Side-chain edits to a nanobody against a DOD-type homing endonuclease domain-containing protein

The target is a DOD-type homing endonuclease domain-containing protein from the Patescibacteria group.

Target sequence: MIRIFSQLLSKNDQRYIRWKKSLKNRPPPWNKGKNKNNDLGVKKISDTLKTKKIDNFKIWRENAKKLEIIPNSKKLLNQDEDLAFLTGLILGDGHLAKASRTEVLRITLGTDKPNLWKYAAKIVNRVFNKKPNIRKRKHSEAMDITIYQNNLAKRLFIPLGPKRKYKLKLPTWIWNNKIFLISALKGLFEAEGSFSIHLKTCTYNFAFRNFNTSLLLEVKKALILFGYHPEERKTAIRLRKRDEALSFKQLIKFRTFK

Starting nanobody, numbered sequentially along the chain: QVQLVESGGSLVQPGGSLRLSCAASGRTSSLIVVGWFRQAPGKEREFVAAINLILGRTNYADSAKGRFTLSRDNTKNTVYLQMNSLKPDDTAVYYCAAQLFYRNIGRPENYDYWGQGTQVTVSS

This is the structural model for those sequences.
């Protein structure tokens, strides 16, 4: 592991790989095989490079951030299907908190859903341009997907701390595009949704379960927008009609990941 | 935005058939419902039929049930109204309309886009 930008990075980290690649673009030593004692041109060039050298690494770092070679937490997130899905997933199973110098996002998903947590890790990497840490919890059947970065809450439009304290809402930019709304519903339902069929009665139940009443209302409003007739319960929103449950499963590609 | 263009209106004899088309252009992926309304001279615009583009669910006014059938061709962004067993009472200007958000499909004020209309006349 090698420390870069006050972080201990493994040789497999994308930030290390990008940093190492960019080192190859730095000017080579112009005086290779020569010294100031045996070449007057080398001495003059050496003095010029000393004057310029104090700025080159700073300029290189700023260009590297602009070219996305290294992460830039001041950059707004791309408002796309990946971010919409991730927003829904975080509202369901995510936690945002203050860390000592940054903020932390942790998404906790069951080990019994390997396709989901693998897919979620890819989305986190794409959205934040940073590979997440993935760790199985010691004393439960859960996987934690963790990333540290500045301004996570502001950039995600999701408050820090326990979600039970807040009226949770989907950001306006998701509501403004039906494709993004579908992606966010996928994230919410992959986190806290269940689909079941009772074979004897041929009854269908596609449920979203959560204790946050405002989040339940958001899910209900989104389903109504598409013409579904969701049933509201104390801690759940449910689709009970066969055609609606099957249509919604296909709409969000429930438990299907590419 | 979205533009809707109806076609297929004609003069037909009682008992005949017509197929109306509603071609949508522009941001057609934003549409949730496409509906048909009709207006006879001196009468108010009335609901005929609608299709939910997400669910594929169709709904018909009582006057249309059993005689009219909605279908769609997603490759052409077109909704069809097949009208069979036509009666003189079906004489009207037929309008295609669309909803951006699902609302009560029978109310004209709930539709965001309207076509120009196509005349259907059923007469001997």
């Amino acid at each position: 592991m090698i420390r870069i930008f006050s972080q201990l990075l493994s040789k497999n980290d994308q930030r290390y790989i990008r940093w190492k690649k960019s080192l190859k673009n730095r000017p080579p030593p112009w005086n290779k095989g020569k010294n100031k004692n045996n070449d007057l041109g080398v001495k003059k060039i050496s003095d010029t490079l000393k004057t310029k050298k104090i700025d080159n690494f700073k300029i290189w770092r700023e260009n590297a951030k602009k070219l996305e070679i290294i992460p830039n937490s001041k950059k707004l997130l791309n408002q796309d299907e990946d971010l919409a899905f991730l927003t829904g997933l975080i509202l369901g199973d995510g936690h945002l908190a203050k860390a000592s110098r940054t903020e932390v996002l942790r998404i906790t998903l069951g080990t019994d859903k390997p396709n989901l947590w693998k897919y979620a890790a890819k989305i986190v990497n794409r959205v934040f341009n940073k590979k997440p840490n993935i760790r199985k919890r010691k004393h439960s059947e859960a996987m934690d997907i963790t990333i540290y970065q500045n301004n996570l809450a502001k950039r995600l439009f999701i408050p820090l701390g326990p979600k039970r304290k807040y009226k949770l809402k989907l950001p306006t930019w998701i509501w403004n595009n039906k494709i993004f709304l579908i992606s966010a519903l996928k994230g919410l339902f992959e986190a806290e949704g269940s689909f079941s069929i009772h074979l004897k009665t041929c009854t269908y139940n596609f449920a979203f379960r959560n204790f946050n009443t405002s989040l339940l209302l958001e899910v209900k409003k989104a389903l109504i927008l598409f013409g579904y007739h969701p049933e509201e319960r104390k801690t759940a929103i449910r689709l009970r009609k066969r055609d609606e449950a099957l249509s919604f499963k296909q709409l969000i590609k429930f438990r299907t990941f590419k | 935005q979205v533009q809707l263009v109806e076609s297929g209106g004609s003069l037909v004899q009682p008992g005949g058939s017509l197929r109306l088309s509603c071609a949508a252009s522009g941001r057609t992926s934003s549409l949730i419902v496409v509906g048909w309304f009709r207006q006879a001279p001196g009468k108010e615009r009335e609901f005929v039929a609608a299709i939910n583009l997400i669910l594929g669910r169709t709904n018909y006014a009582d006057s249309a049930k059993g005689r009219f059938t909605l279908s769609r061709d997603n490759t052409k962004n077109t909704v069809y109204l097949q009208m069979n067993s036509l009666k003189p009472d079906d004489t009207a200007v037929y309008y295609c309309a669309a909803q951006l958000f699902y609302r009560n499909i029978g109310r004209p004020e709930n539709y965001d886009y309207w076509g120009q209309g196509t005349q259907v006349t059923v007469s001997s």

All structures and changes in binding described here are computed predictions, not measurements.

Variant 1. Changing isoleucine 54 to lysine and leucine 55 to arginine in CDR2 makes the modelled interaction much weaker. In the starting design, Ile54 rests against the target's Phe226, Tyr228 and Leu251, and Leu55 against its Gly227, Tyr228 and Glu244. The variant cannot be placed reliably on the target. Long, charged side chains probably suit this largely nonpolar patch poorly, even with Glu244 nearby, although the two edits cannot be judged separately. The starting sequence remains the working design.

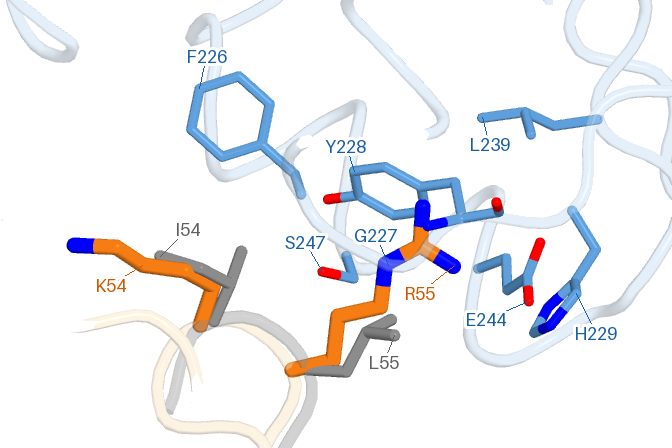
Isoleucine 54 to lysine and leucine 55 to arginine, laid onto the earlier pose near target Phe226, Tyr228 and Glu244, with old side chains gray, new ones orange and target residues blue. Dashes in these pictures mark polar contacts in a single prediction; the description keeps to bonds found in a majority of the models.

Variant 2. Tyrosine 102 to phenylalanine, in CDR3, is predicted to be harmless, with no clear gain. Both residues form a backbone-to-backbone hydrogen bond with target Leu225 and lie against target Gly227. The edit removes only a hydroxyl group, which these contacts do not appear to need. Tyr102 stays.

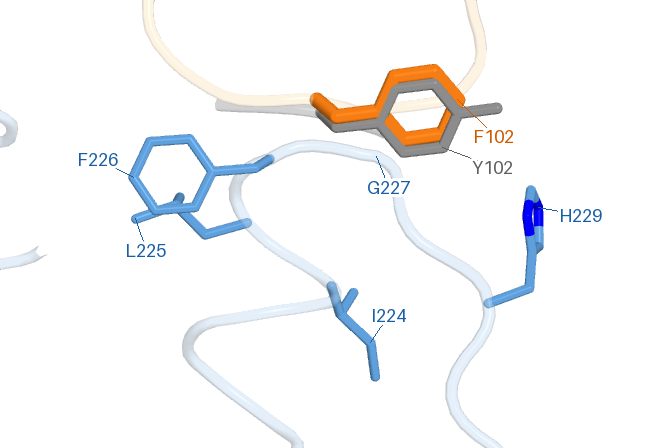
Tyrosine 102 to phenylalanine, beside target Leu225, Phe226 and Gly227.

Variant 3. With phenylalanine 101 changed to histidine in CDR3, the nanobody underperforms in silico. Phe101 contacts the target's Lys178 and Leu225, whereas the histidine variant has no dependable modelled position. A smaller, more polar ring is probably a poorer partner for a leucine and the hydrocarbon stem of a lysine. The edit is dropped.

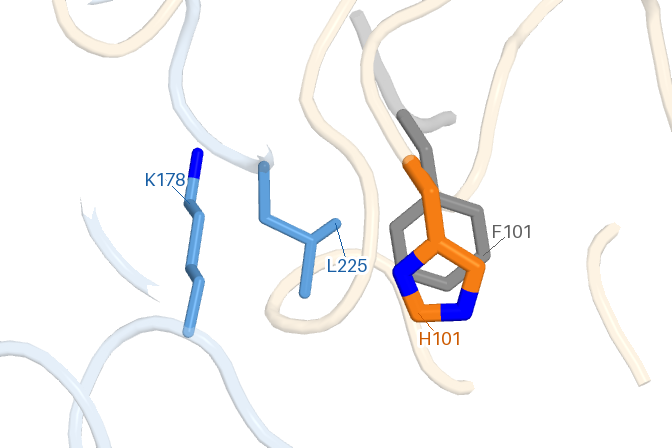
Phenylalanine 101 to histidine, with target Lys178 and Leu225.

Variant 4. Isoleucine 32 to valine in CDR1, together with arginine 103 to phenylalanine in CDR3, outperforms the working design in silico. Ile32 touches target Lys178 and Phe226, and the shorter valine keeps only Phe226. Arg103 has no consistent partner, but Phe103 meets target Tyr16 and Leu225. The nanobody also shifts, and its Phe101 gains contacts with target Leu181 and Phe226. The added nonpolar contact is a plausible source of the gain, though neither edit is tested alone. Both enter the working design.

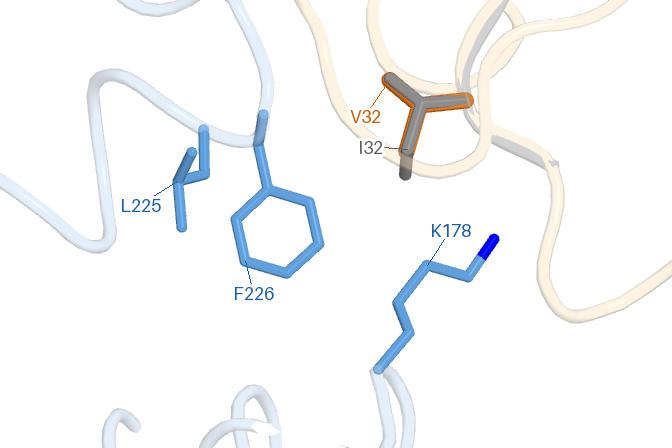
Isoleucine 32 to valine, with the old binder laid onto the new pose near target Lys178, Leu225 and Phe226.

Variant 5. Serine 30 to leucine, in CDR1, ranks far better. The serine only grazes target Lys178, while the leucine settles against target Ile179. A small polar residue thus gives way to one that can cover an aliphatic side chain on the target, which likely accounts for the improvement. Leu30 is carried forward.

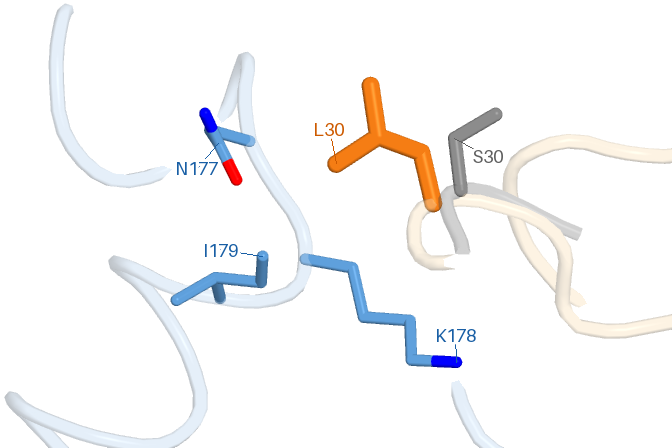
Serine 30 to leucine, next to target Asn177, Lys178 and Ile179.

Variant 6. Phenylalanine 101 to leucine is expected to hurt considerably. In the working design, the ring sits among the target's Lys178, Leu181, Leu225 and Phe226. With leucine, no trustworthy arrangement of the complex emerges. Leucine is hydrophobic but smaller and not flat, and histidine is flat but polar, so the site seems to need size, shape and nonpolar character together. Phe101 is retained.

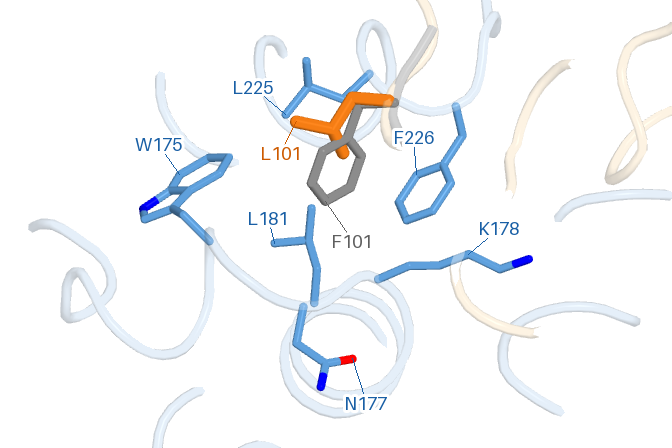
Phenylalanine 101 to leucine, laid onto the earlier pose among target Lys178, Leu181, Leu225 and Phe226.

Variant 7. When leucine 30 is changed to glutamate and phenylalanine 103 to tryptophan, the modelled interaction gets much weaker. Leu30 lies against target Ile179 and Phe103 against target Leu225, but the variant's placement is too uncertain to assign new contacts. Glutamate would bring a charge to a nonpolar contact, and tryptophan may be too bulky for its site. Either or both could be responsible, and neither is kept.

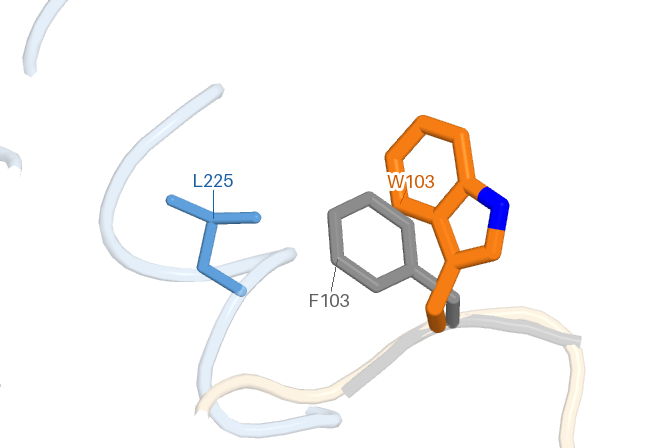
Phenylalanine 103 to tryptophan, laid onto the earlier pose beside target Leu225.

Variant 8. Arginine 27 to tyrosine, in CDR1, ranks far worse. The arginine makes only glancing contact with target Asn177, the tyrosine finds no lasting partner, and the nanobody shifts on the target. The loss of so marginal a contact does not explain so large an effect. The working design keeps Arg27.

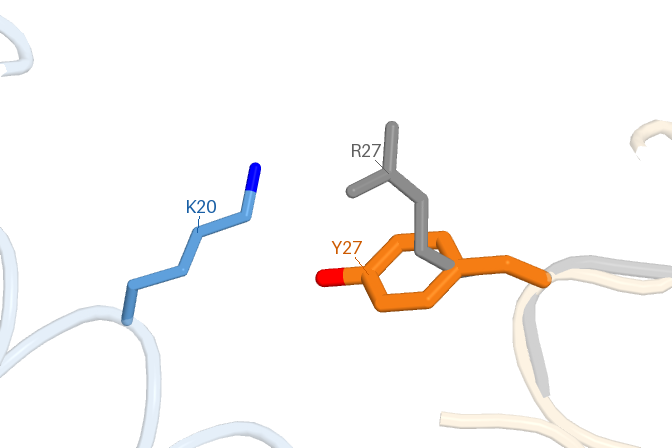
Arginine 27 to tyrosine, with the old binder laid onto the new pose and target Lys20 shown.

Variant 9. Replacing phenylalanine 101 with glycine is predicted to be very harmful. Of the ring's contacts with target Lys178, Leu181, Leu225 and Phe226, only a faint touch on Leu225 remains. The nanobody moves, its Ile54 loses target Tyr228, and its Tyr102 loses target Phe226. Together with the histidine and leucine results, this suggests that the phenyl ring fills a hydrophobic site and helps seat the surrounding loops. The edit is discarded.

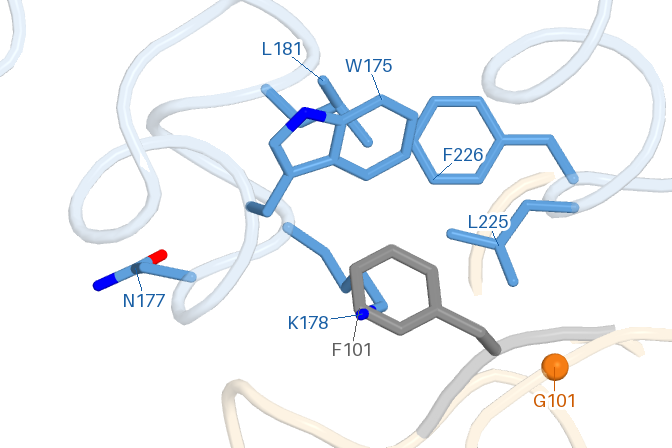
Phenylalanine 101 to glycine, among target Lys178, Leu181, Leu225 and Phe226.

Variant 10. Tyrosine 102 to valine underperforms by a wide margin in silico. Valine preserves the backbone hydrogen bond to target Leu225 and the contacts that tyrosine now makes with target Leu225, Phe226 and Gly227. Elsewhere, the nanobody's Arg57 gains a hydrogen bond to target His229, but its Ile54 loses target Tyr228 and its Phe103 loses target Leu225. The contacts at position 102 do not explain the result. One possibility is that valine, which branches close to the backbone, disturbs how the neighboring residues sit. Tyr102 is kept.

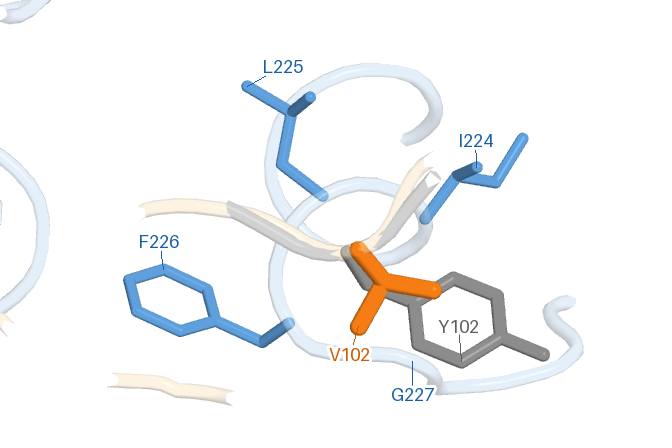
Tyrosine 102 to valine, with the old binder laid onto the new pose near target Leu225, Phe226 and Gly227.

Variant 11. Tyrosine 102 to glutamine ranks about level with the working design. Glutamine holds the backbone hydrogen bond to target Leu225 and the contact with Gly227, but no longer nestles against Leu225 and Phe226. The nanobody's Arg57 gains a hydrogen bond to target His229, while its Ile54 loses a backbone hydrogen bond to target Ser247. An aromatic ring therefore seems unnecessary at position 102. Tyrosine, phenylalanine and glutamine all lack valine's early branch, which fits the idea that shape near the backbone matters. The working design is unchanged.

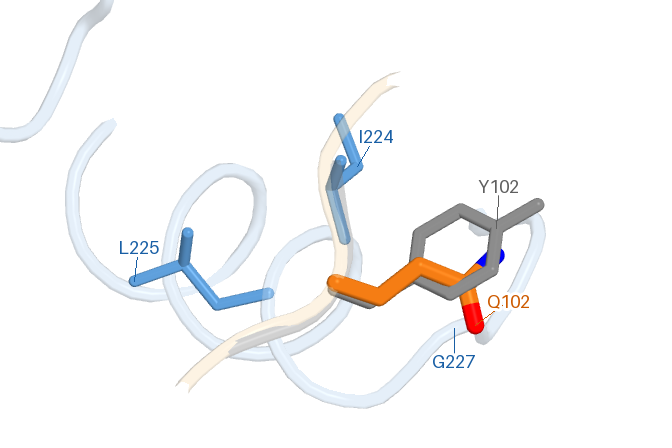
Tyrosine 102 to glutamine, with the old binder laid onto the new pose near target Ile224, Leu225 and Gly227.

Variant 12. Serine 29 to aspartate, in CDR1, is predicted to be helpful. Both residues hydrogen-bond to target Lys178 through the backbone, and the only added contact is between the nanobody's Arg57 and target Glu244. A negative charge may be welcome near the lysine, but no salt bridge to it appears, so the cause is uncertain. Asp29 joins the working design.

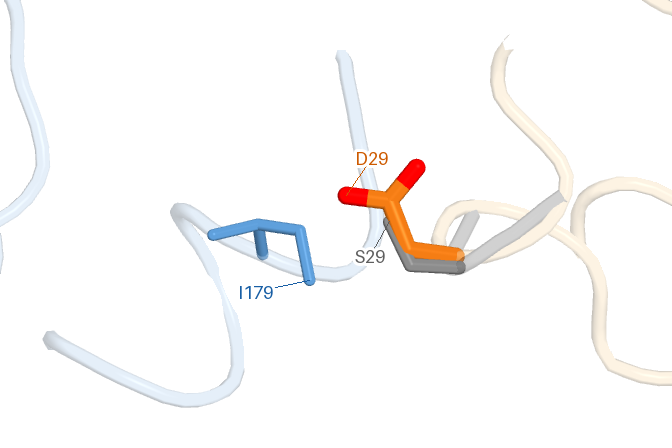
Serine 29 to aspartate, with the old binder laid onto the new pose near target Ile179.

Variant 13. The pairing of leucine 30 to threonine with phenylalanine 103 to tyrosine ranks far worse. Leu30 touches target Asn177 and Ile179, whereas threonine merely brushes Lys178, much as the original serine does. Phe103 touches target Tyr16 and Leu225, whereas tyrosine holds no stable contact. Threonine is probably too short and polar to cover Ile179, and the added hydroxyl at 103 may not fit its surroundings. Their separate effects are unknown, and both edits are dropped.

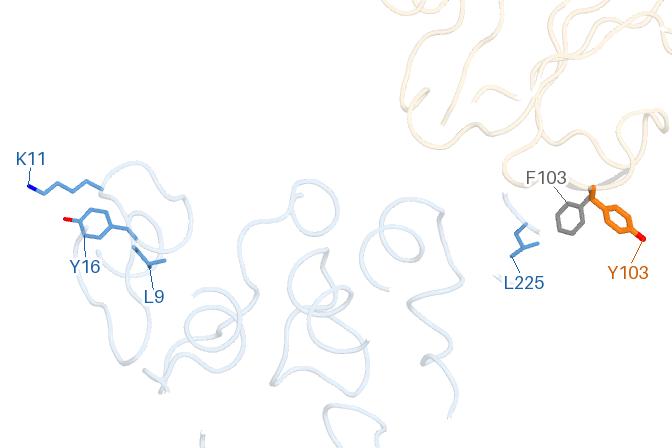
Phenylalanine 103 to tyrosine, with target Leu9, Lys11, Tyr16 and Leu225.

Variant 14. Aspartate 112 to serine, in CDR3, is expected to hurt. Asp112 forms a salt bridge with target Lys11, and the short, neutral serine makes no regular contact in its place. The nanobody's Ile54 also loses its backbone hydrogen bond to target Ser247. Removal of the charge pair is the simplest explanation, and Asp112 stays.

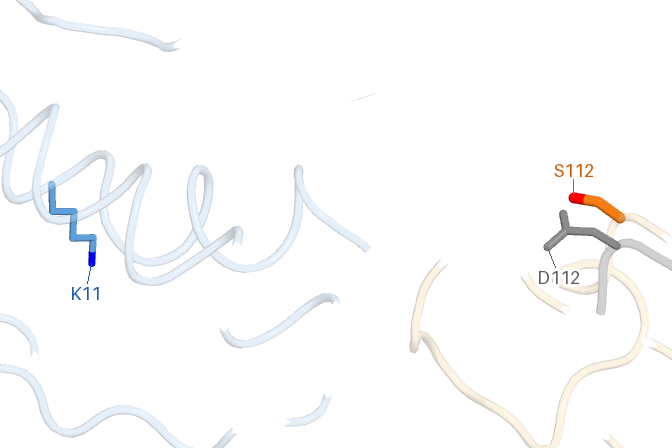
Aspartate 112 to serine, beside target Lys11.

Variant 15. The modelled interaction gets much weaker when leucine 55 is changed to phenylalanine. Leucine fits against target Gly227, Tyr228 and Glu244, while the variant cannot be positioned with any certainty. Since phenylalanine is also hydrophobic, the likely difficulty is a larger, rigid ring in a confined space. Leu55 is retained.

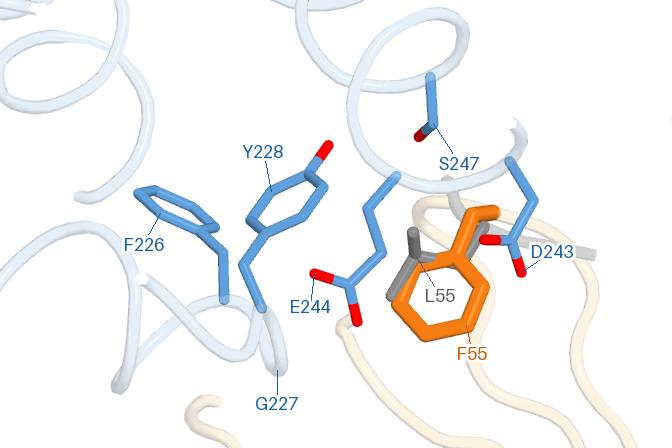
Leucine 55 to phenylalanine, near target Gly227, Tyr228 and Glu244.

The best design overall is variant 12, which carries serine 29 to aspartate, serine 30 to leucine, isoleucine 32 to valine and arginine 103 to phenylalanine. It ranks far better than the starting nanobody, and its interface is predicted with confidence.

Final sequence: QVQLVESGGSLVQPGGSLRLSCAASGRTDLLVVVGWFRQAPGKEREFVAAINLILGRTNYADSAKGRFTLSRDNTKNTVYLQMNSLKPDDTAVYYCAAQLFYFNIGRPENYDYWGQGTQVTVSS

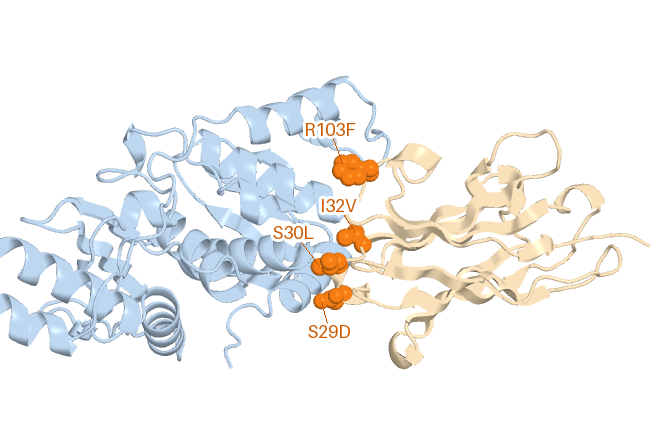
The final complex, with the target pale blue, the nanobody pale orange and side chains that differ from the start as orange spheres.

The predictions favor a binder that covers the target's Leu225 to Tyr228 stretch and the neighboring Lys178, Ile179 and Leu181 with well-fitted nonpolar side chains. On the nanobody, this means phenylalanine at 101 in the center and leucine at 30 against target Ile179. Val32 and Phe103, favored as a pair, cover target Phe226, Tyr16 and Leu225, while aliphatic residues at 54 and 55 lie against target Tyr228. Position 102 contributes a backbone hydrogen bond to target Leu225 and accepts tyrosine, phenylalanine or glutamine.

Around this core, the predictions favor aspartate at 29 and an acidic residue at 112 facing target Lys11. The nanobody's Asn52 hydrogen-bonds to the backbone of target Phe226 and its Arg57 pairs with target Asp243 and Glu244, though neither is tested by an edit. The models disfavor smaller or more polar residues at 101, valine at 102, phenylalanine at 55 and tyrosine at 27. They also disfavor positive charges placed together at 54 and 55, and a polar or charged residue at 30 combined with a larger ring at 103.